# Antibody Fv designs against an ArsR family transcriptional regulator

Target, from a Candidatus Woesearchaeota archaeon: MKSLRFPPGKYCEIYGFTVRNRVVEYFLENLGTEIAVGDMAKEIGISRPKAYQIIDELMRRNYVLKDRIIGKTQLYQLNKDNLIVKIFMRNFNECLNIIVEEHSKKKTSNSSARIAVSAKGI

Starting Fv, with heavy (HC) and light (LC) chains each numbered sequentially: VH: QVQLVQSGPEVKKPGTSMKISCKASGFIFSFAGIQWVRQARGQRLEWIGWIRNRSSATNYAQKFQERVTITRDMSTSTAYMELSSLRSEDTAVYYCAARTLGQGFQEYWGQGTLVTVSS VL: DIQMTQSPSSLSASVGDRVTITCRASQSISYGLNWYQQKPGRAPKLLIYAADLLQSGVPSRFSGSGSGTDFTLTISSLQPEDFATYYCQQRSLYASTFGQGTKLEIK

Here is the predicted structure of the unmutated complex.
Amino acid sequence: MKSLRFPPGKYCEIYGFTVRNRVVEYFLENLGTEIAVGDMAKEIGISRPKAYQIIDELMRRNYVLKDRIIGKTQLYQLNKDNLIVKIFMRNFNECLNIIVEEHSKKKTSNSSARIAVSAKGI
Amino acid sequence: QVQLVQSGPEVKKPGTSMKISCKASGFIFSFAGIQWVRQARGQRLEWIGWIRNRSSATNYAQKFQERVTITRDMSTSTAYMELSSLRSEDTAVYYCAARTLGQGFQEYWGQGTLVTVSS
Amino acid sequence: DIQMTQSPSSLSASVGDRVTITCRASQSISYGLNWYQQKPGRAPKLLIYAADLLQSGVPSRFSGSGSGTDFTLTISSLQPEDFATYYCQQRSLYASTFGQGTKLEIK
Repeated sequence: MKSLRFPPGKYCEIYGFTVRNRVVEYFLENLGTEIAVGDMAKEIGISRPKAYQIIDELMRRNYVLKDRIIGKTQLYQLNKDNLIVKIFMRNFNECLNIIVEEHSKKKTSNSSARIAVSAKGI
Repeated sequence: QVQLVQSGPEVKKPGTSMKISCKASGFIFSFAGIQWVRQARGQRLEWIGWIRNRSSATNYAQKFQERVTITRDMSTSTAYMELSSLRSEDTAVYYCAARTLGQGFQEYWGQGTLVTVSS
Repeated sequence: DIQMTQSPSSLSASVGDRVTITCRASQSISYGLNWYQQKPGRAPKLLIYAADLLQSGVPSRFSGSGSGTDFTLTISSLQPEDFATYYCQQRSLYASTFGQGTKLEIK
């Protein structure tokens, strides 16, 4: 009964199943919400050292900012005003649009298949 | 068309529990984080807790930590909030709100559920 | 726990006025702040998220600004439908707090 709490999504499917893209997708899905690295690492199923390595890289590129500290825990947020991050945000929104369209096609296809099976099974 | 439809009003006695349902339609339910907020008459909005998109991890306000349970059922697209050991000060309108991830961020609110706790 | 303090608690304004409402956090929260509009007997409506991002379908006369501890909601030209109560909300994965509200009344 131990599955990932945050499995990879369409963003990773399109742009690659890399740890970096898993972290970027996590921040994009949580835009406007402060992120603790330890909780993120647990949820996406990576080690804390790997998570901090990726966070350090993203901060160096100015894609992620330090936020406030709660107790001893440093929180982070996506740098939504960075021009390259804005590209990530637009791409993420396009990924969501594809999911919505695929979900609509799947519902239509499943309905058609159910109708056809029902007619044949008389 | 997005809808969040909450269960109807409840009248409860102190010391009992209540459970409100919030049925969603018109969006991909697993992509929504669901927050629960209450408002007593003439008072500010009060955050109770939420259940996160995808992971279904929960976090509760400290005030409610010992009494609240938030769950959801993906197969019925329904979220639930249960509050136990009810007191008269729990009398309020309870709202669910879904933060979705399509066409930018969208947030939809249920119609509210009045819960009255009186002896 | 973070305290969110709004000011003013109420104000009167005329249609066409520029209105500003402020929200102060008891500690820095970067841009993790939402603004809501609520009319009597109705559920709140999200206007602004992440301090300055306009919710889809919200008129462009609404704008948000600020970071850290001090945040502002601005209505550039007040319309009749804008008379309501406004709330700020601090948001994290772990907890959230609403401000006390600001009631905007027609003058």

All structures and outcomes here were predicted computationally, and none was tested at the bench.

## HC R54S, LC Y31R

The predicted grip of the HC R54S, LC Y31R candidate loosened sharply against the reference, the starting design. In CDR-H2, HC R54 had salt-bridged target E29 and hydrogen-bonded to the P7 backbone. In CDR-L1, LC Y31 had hydrogen-bonded to target Q77 and L78. No reliable pose emerged, so the new contacts were unknown.

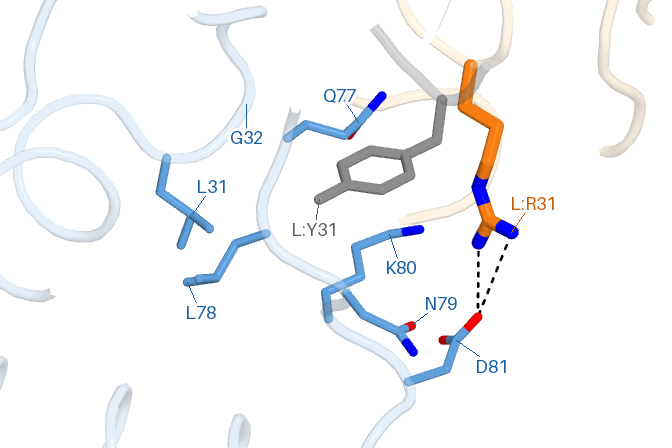
LC Y31R near target Q77, L78 and K80, with the old side chain gray, the new one orange and target residues blue. These views use one predicted model apiece and draw its polar contacts as dashes; a bond that most other predictions lack is treated as absent in the text.

## HC F105S, LC D52L

This candidate was predicted to bind less tightly than the reference. HC position 105, in CDR-H3, made no stable contact either way. LC D52L removed a CDR-L2 salt bridge to target K80, perhaps costing more than was saved by removing a like charge near target D81. The pose also moved.

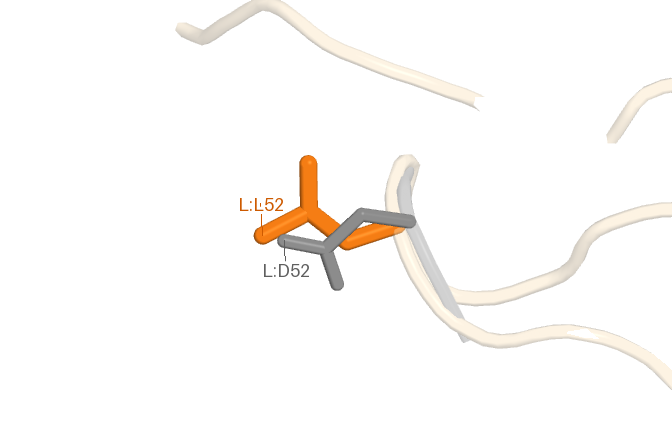
LC D52L, with the old binder overlaid on the new pose and no target residue near enough to draw.

## HC G104A, LC I29L, LC Y31E, LC L93F

Relative to the reference, these replacements weakened the predicted association. LC F93 spread over more of the target, LC L29 met target R68, and LC E31 salt-bridged target K80, though beside the like-charged D81. HC G104A lost a backbone hydrogen bond to target N93, possibly because that spot favors glycine's small size.

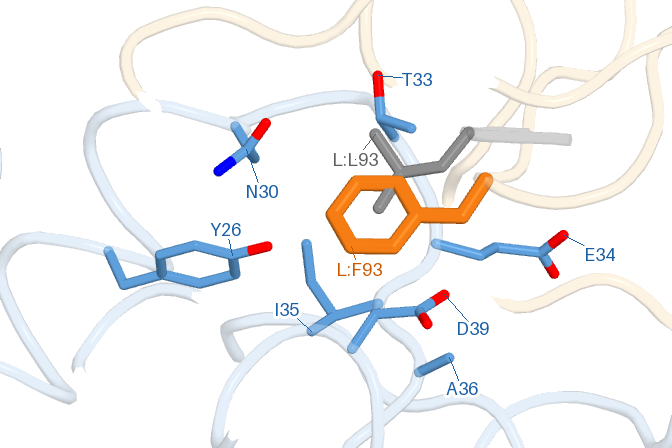
LC L93F among target Y26, N30, T33, I35 and D39.

## HC S55T, HC F105Y, LC I29K, LC D52L

With these replacements in place, the binder was expected to bind far more loosely than the reference. LC I29K put a positive charge near target R68, and LC D52L again removed the partner of target K80. Without a dependable pose, the cause stayed unresolved.

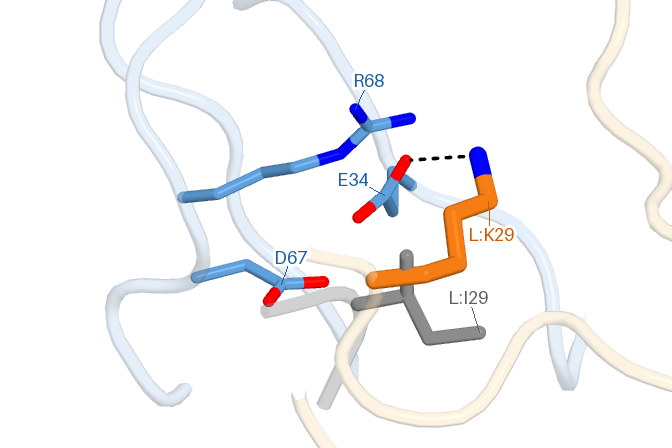
LC I29K near target E34, D67 and R68.

## HC N53R, HC A57W, HC L101Y, LC D52Q

These replacements left the modelled hold much looser than the reference's. HC N53 had hydrogen-bonded to target E29, and HC L101 had rested against target E29 and L96. All three HC replacements added bulk, so crowding was plausible, but no trustworthy pose was available to confirm it.

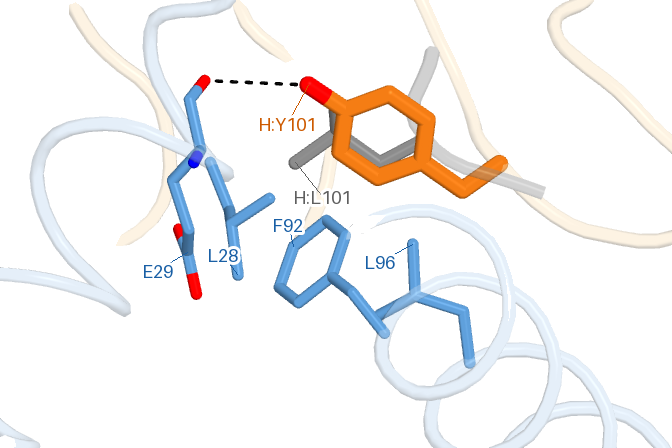
HC L101Y near target L28, E29, F92 and L96.

## HC S55Q, HC G104F, LC Y31K, LC A50K

This candidate's predicted grip was far looser than the reference's. HC S55Q and HC G104F lost backbone hydrogen bonds to target R5 and N93, respectively. In the shifted pose, LC K31 had no stable contact, LC K50 lay against target G32, and LC D52 lost its salt bridge. Both new lysines may have been repelled by target K80.

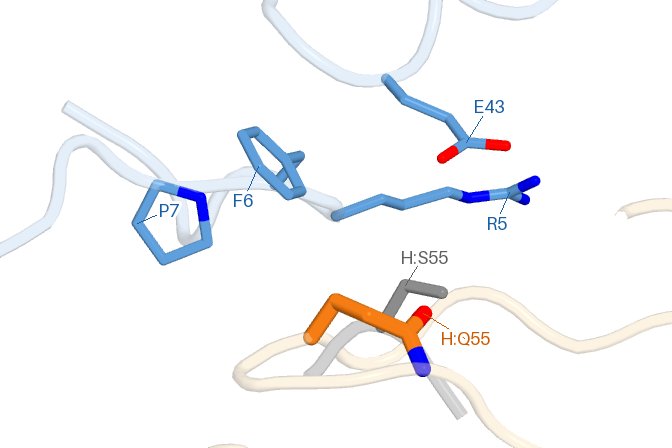
HC S55Q beside target R5, F6, P7 and E43.

## HC S55R, LC S92R

The HC S55R, LC S92R candidate was computed to bind less tightly than the reference. LC R92, in CDR-L3, gained a salt bridge to target E34 but approached the like-charged R68. HC R55 still touched target R5 but lost the backbone hydrogen bond as the pose moved. Placing arginines beside target arginines may have outweighed the gain.

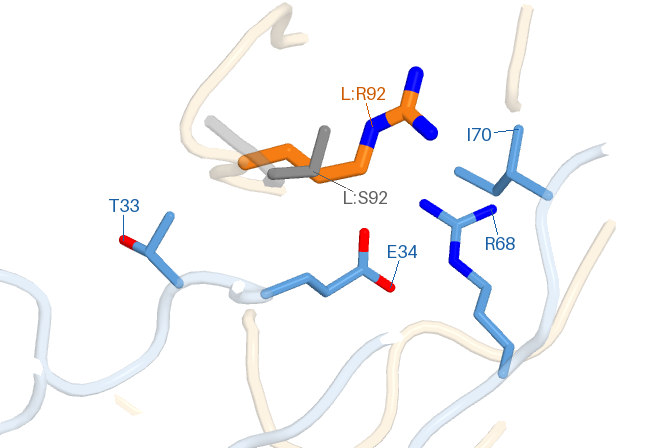
LC S92R near target E34 and R68.

## HC R54K, HC G104F, LC S28A, LC Y31R

Relative to the reference, this set greatly weakened the predicted association. HC K54 kept the salt bridge to target E29 but not the bond to the P7 backbone, suggesting that charge alone could not replace arginine. LC R31 traded tyrosine's hydrogen bonds for a salt bridge to target D81, beside the like-charged K80. HC F104 lost the bond to target N93, while LC A28 still only grazed target R68.

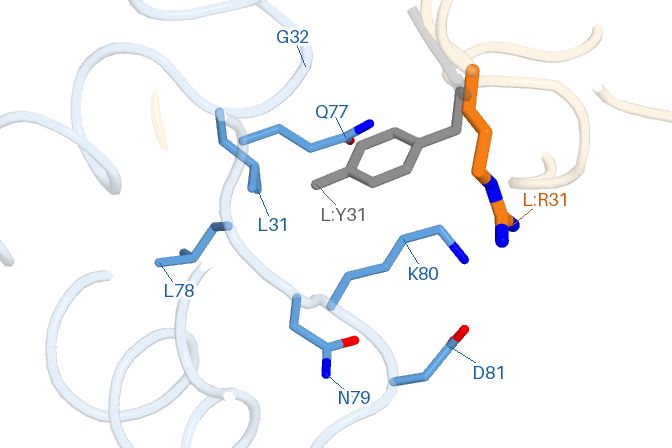
LC Y31R near target Q77, K80 and D81.

## HC F31V, LC Y31S

With HC F31V and LC Y31S, the binder was predicted to bind more loosely than the reference. HC V31, in CDR-H1, lost contact with L96 and I99 on a target helix. LC S31 kept a hydrogen bond to target Q77 but lost tyrosine's packing, and the pose shifted. Both rings probably supplied useful surface.

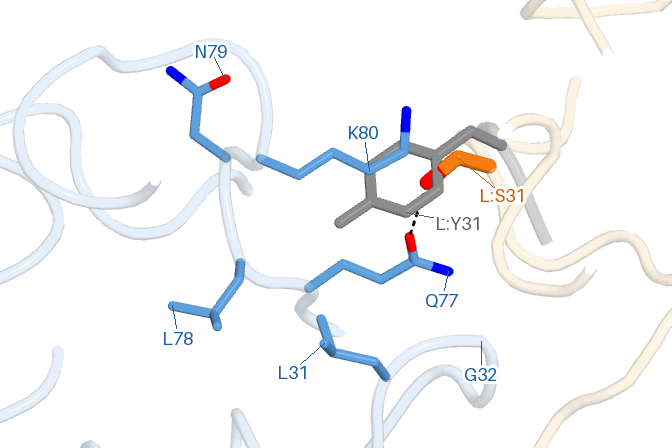
LC Y31S near target G32, Q77 and K80.

## LC S30T, LC G32A

LC S30T and LC G32A left the predicted hold tighter, and this candidate became the reference. LC T30 kept its backbone hydrogen bond to target D67 and added a side-chain bond. LC A32 packed against target E34, which glycine had not reached. Each added methyl group may have improved the fit of CDR-L1.

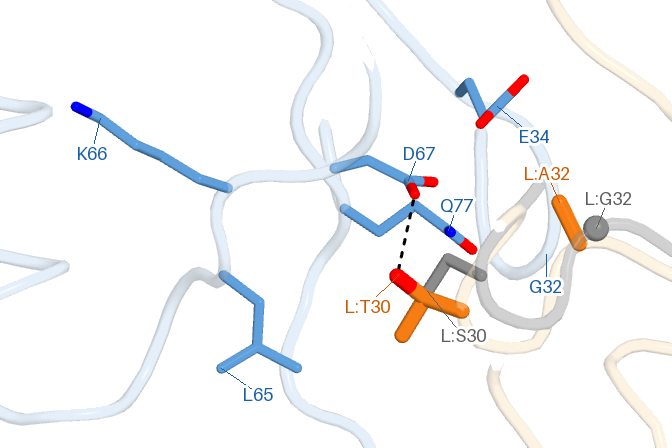
LC S30T and LC G32A near target E34, D67 and Q77.

## HC F31Y, LC S28L, LC L53M, LC R91K

The modelled grip of this candidate tightened, making it the new reference. LC L28 packed against target D67, LC M53 reached target M89 as well as K80, and LC K91 added contact with target T33 while keeping its backbone bond to E34. HC Y31 stayed on target I99. Extra packing probably helped, though no replacement was isolated.

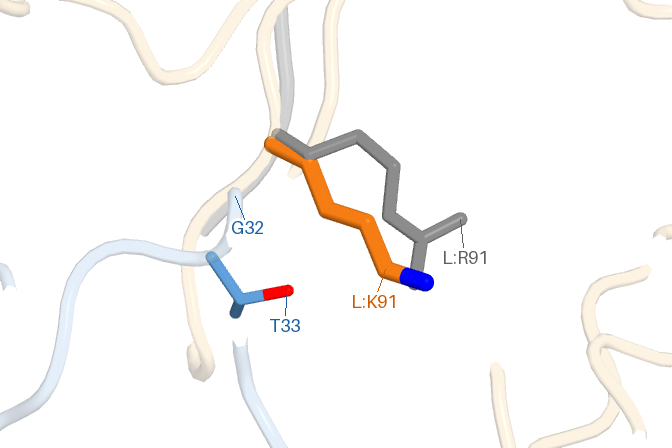
LC R91K beside target G32 and T33.

## HC I28V, LC Q90Y, LC S92K, LC L93F

This candidate was expected to bind less tightly than the reference. HC V28 kept its contacts, and LC Y90 added a hydrogen bond to target R68. However, LC K92 left target E34 for I70, and LC F93 exchanged target T33, I35 and A36 for Y26 and E43. HC R52 also lost a salt bridge to target D39. The bulkier CDR-L3 may have seated less well.

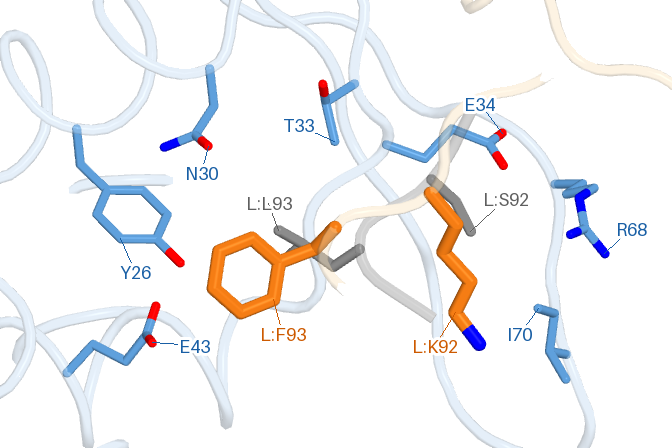
LC L93F and LC S92K near target Y26, E34, E43 and I70.

## HC I28D, HC S55P, HC F105L, LC A32Y

Relative to the reference, these replacements markedly weakened the predicted association. HC D28 gave up hydrophobic contact with target I99. HC P55, lacking both a backbone NH and a hydroxyl, lost hydrogen bonds to target R5 and E43. HC L105 touched target L96 instead of E29, L31 and F92. LC Y32 gained bonds to target T33 and D67, but the pose moved, possibly to accommodate its ring.

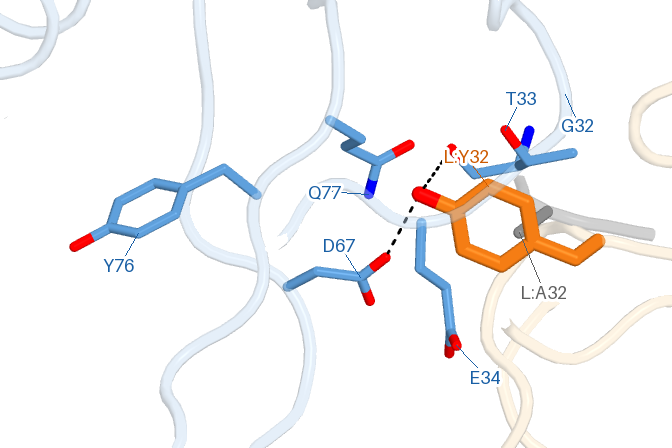
LC A32Y near target T33, E34 and D67.

## LC T30N, LC Y94I

With LC T30N and LC Y94I, the binder was predicted to bind more tightly, and this candidate became the reference. LC N30 kept a hydrogen bond to target D67, added one to the K66 backbone and packed against L65 and Q77. LC I94 gave up tyrosine's bond to target D39 and lay against I70 and T73. The amide's extra bond and the nonpolar contact with I70 may both have contributed.

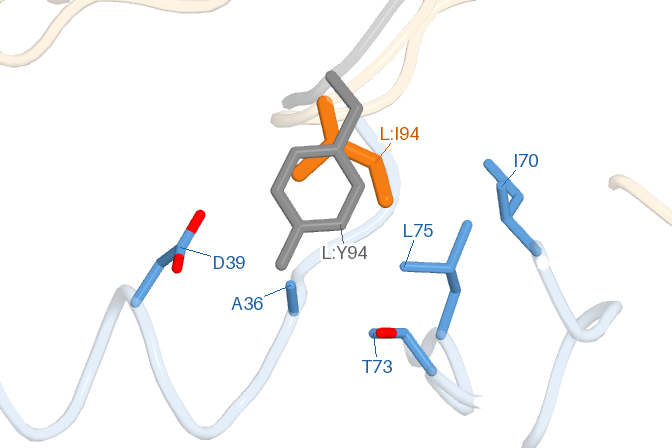
LC Y94I near target D39, I70 and T73.

## HC R54P, LC Y31I

HC R54P and LC Y31I left the computed hold looser than the reference's. HC P54 retained only contact with target F6, losing the E29 salt bridge and P7 hydrogen bond. LC I31 still packed against target Q77 and K80 but lost tyrosine's hydrogen bond to D81. Nonpolar contact apparently could not replace those polar bonds.

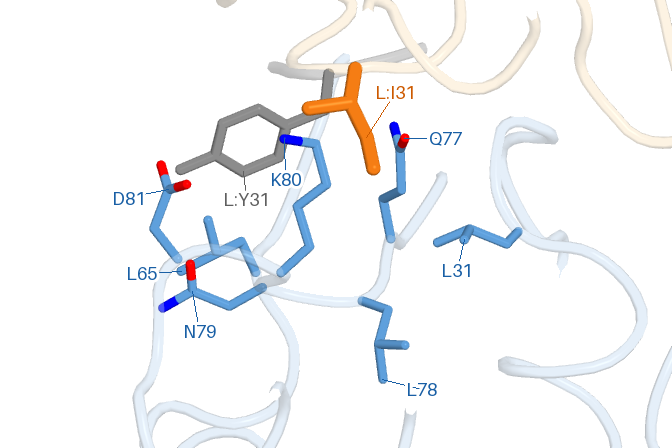
LC Y31I near target Q77, K80 and D81.

## Final design and target preferences

The best design carried HC F31Y and LC S28L, S30N, G32A, L53M, R91K and Y94I. It had a confidently modelled interface and was predicted to bind far more tightly than the start.

Final sequence: VH: QVQLVQSGPEVKKPGTSMKISCKASGFIFSYAGIQWVRQARGQRLEWIGWIRNRSSATNYAQKFQERVTITRDMSTSTAYMELSSLRSEDTAVYYCAARTLGQGFQEYWGQGTLVTVSS VL: DIQMTQSPSSLSASVGDRVTITCRASQLINYALNWYQQKPGRAPKLLIYAADMLQSGVPSRFSGSGSGTDFTLTISSLQPEDFATYYCQQKSLIASTFGQGTKLEIK

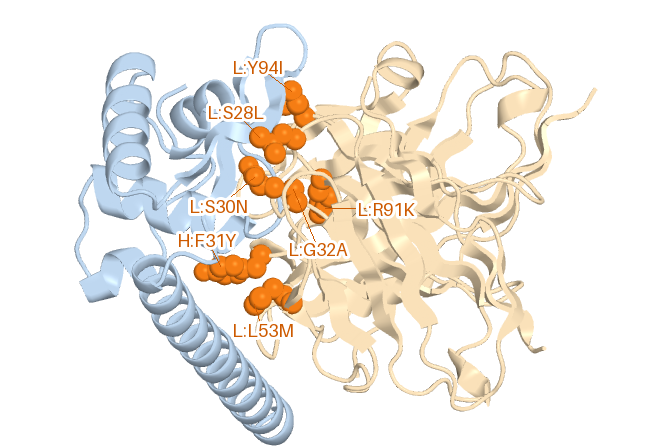
The final complex, with the target pale blue, the binder pale orange and side chains that differ from the start as orange spheres.

Replacements were always made in groups, so preferences at single positions are inferences. On the HC, the predictions favored R54 against target E29 and P7, R52 against target D39 and E43, a small S55 bonding to target R5, and G104 beside target N93. The target helix bearing F92, L96 and I99 suited the hydrophobic or aromatic HC I28, Y31, L101 and F105.

On the LC, they favored an amide at position 30 for target K66 and D67, tyrosine at 31 across target Q77, K80 and D81, and an acid at 52 for target K80. Small LC A32 and S92 suited target E34, while aliphatic LC L93 and I94 suited target I35 and I70, respectively.

The predictions argued against replacing HC R54, HC S55 or LC Y31, adding bulk at HC G104 or LC L93, and placing positive charge beside target R5, R68 or K80.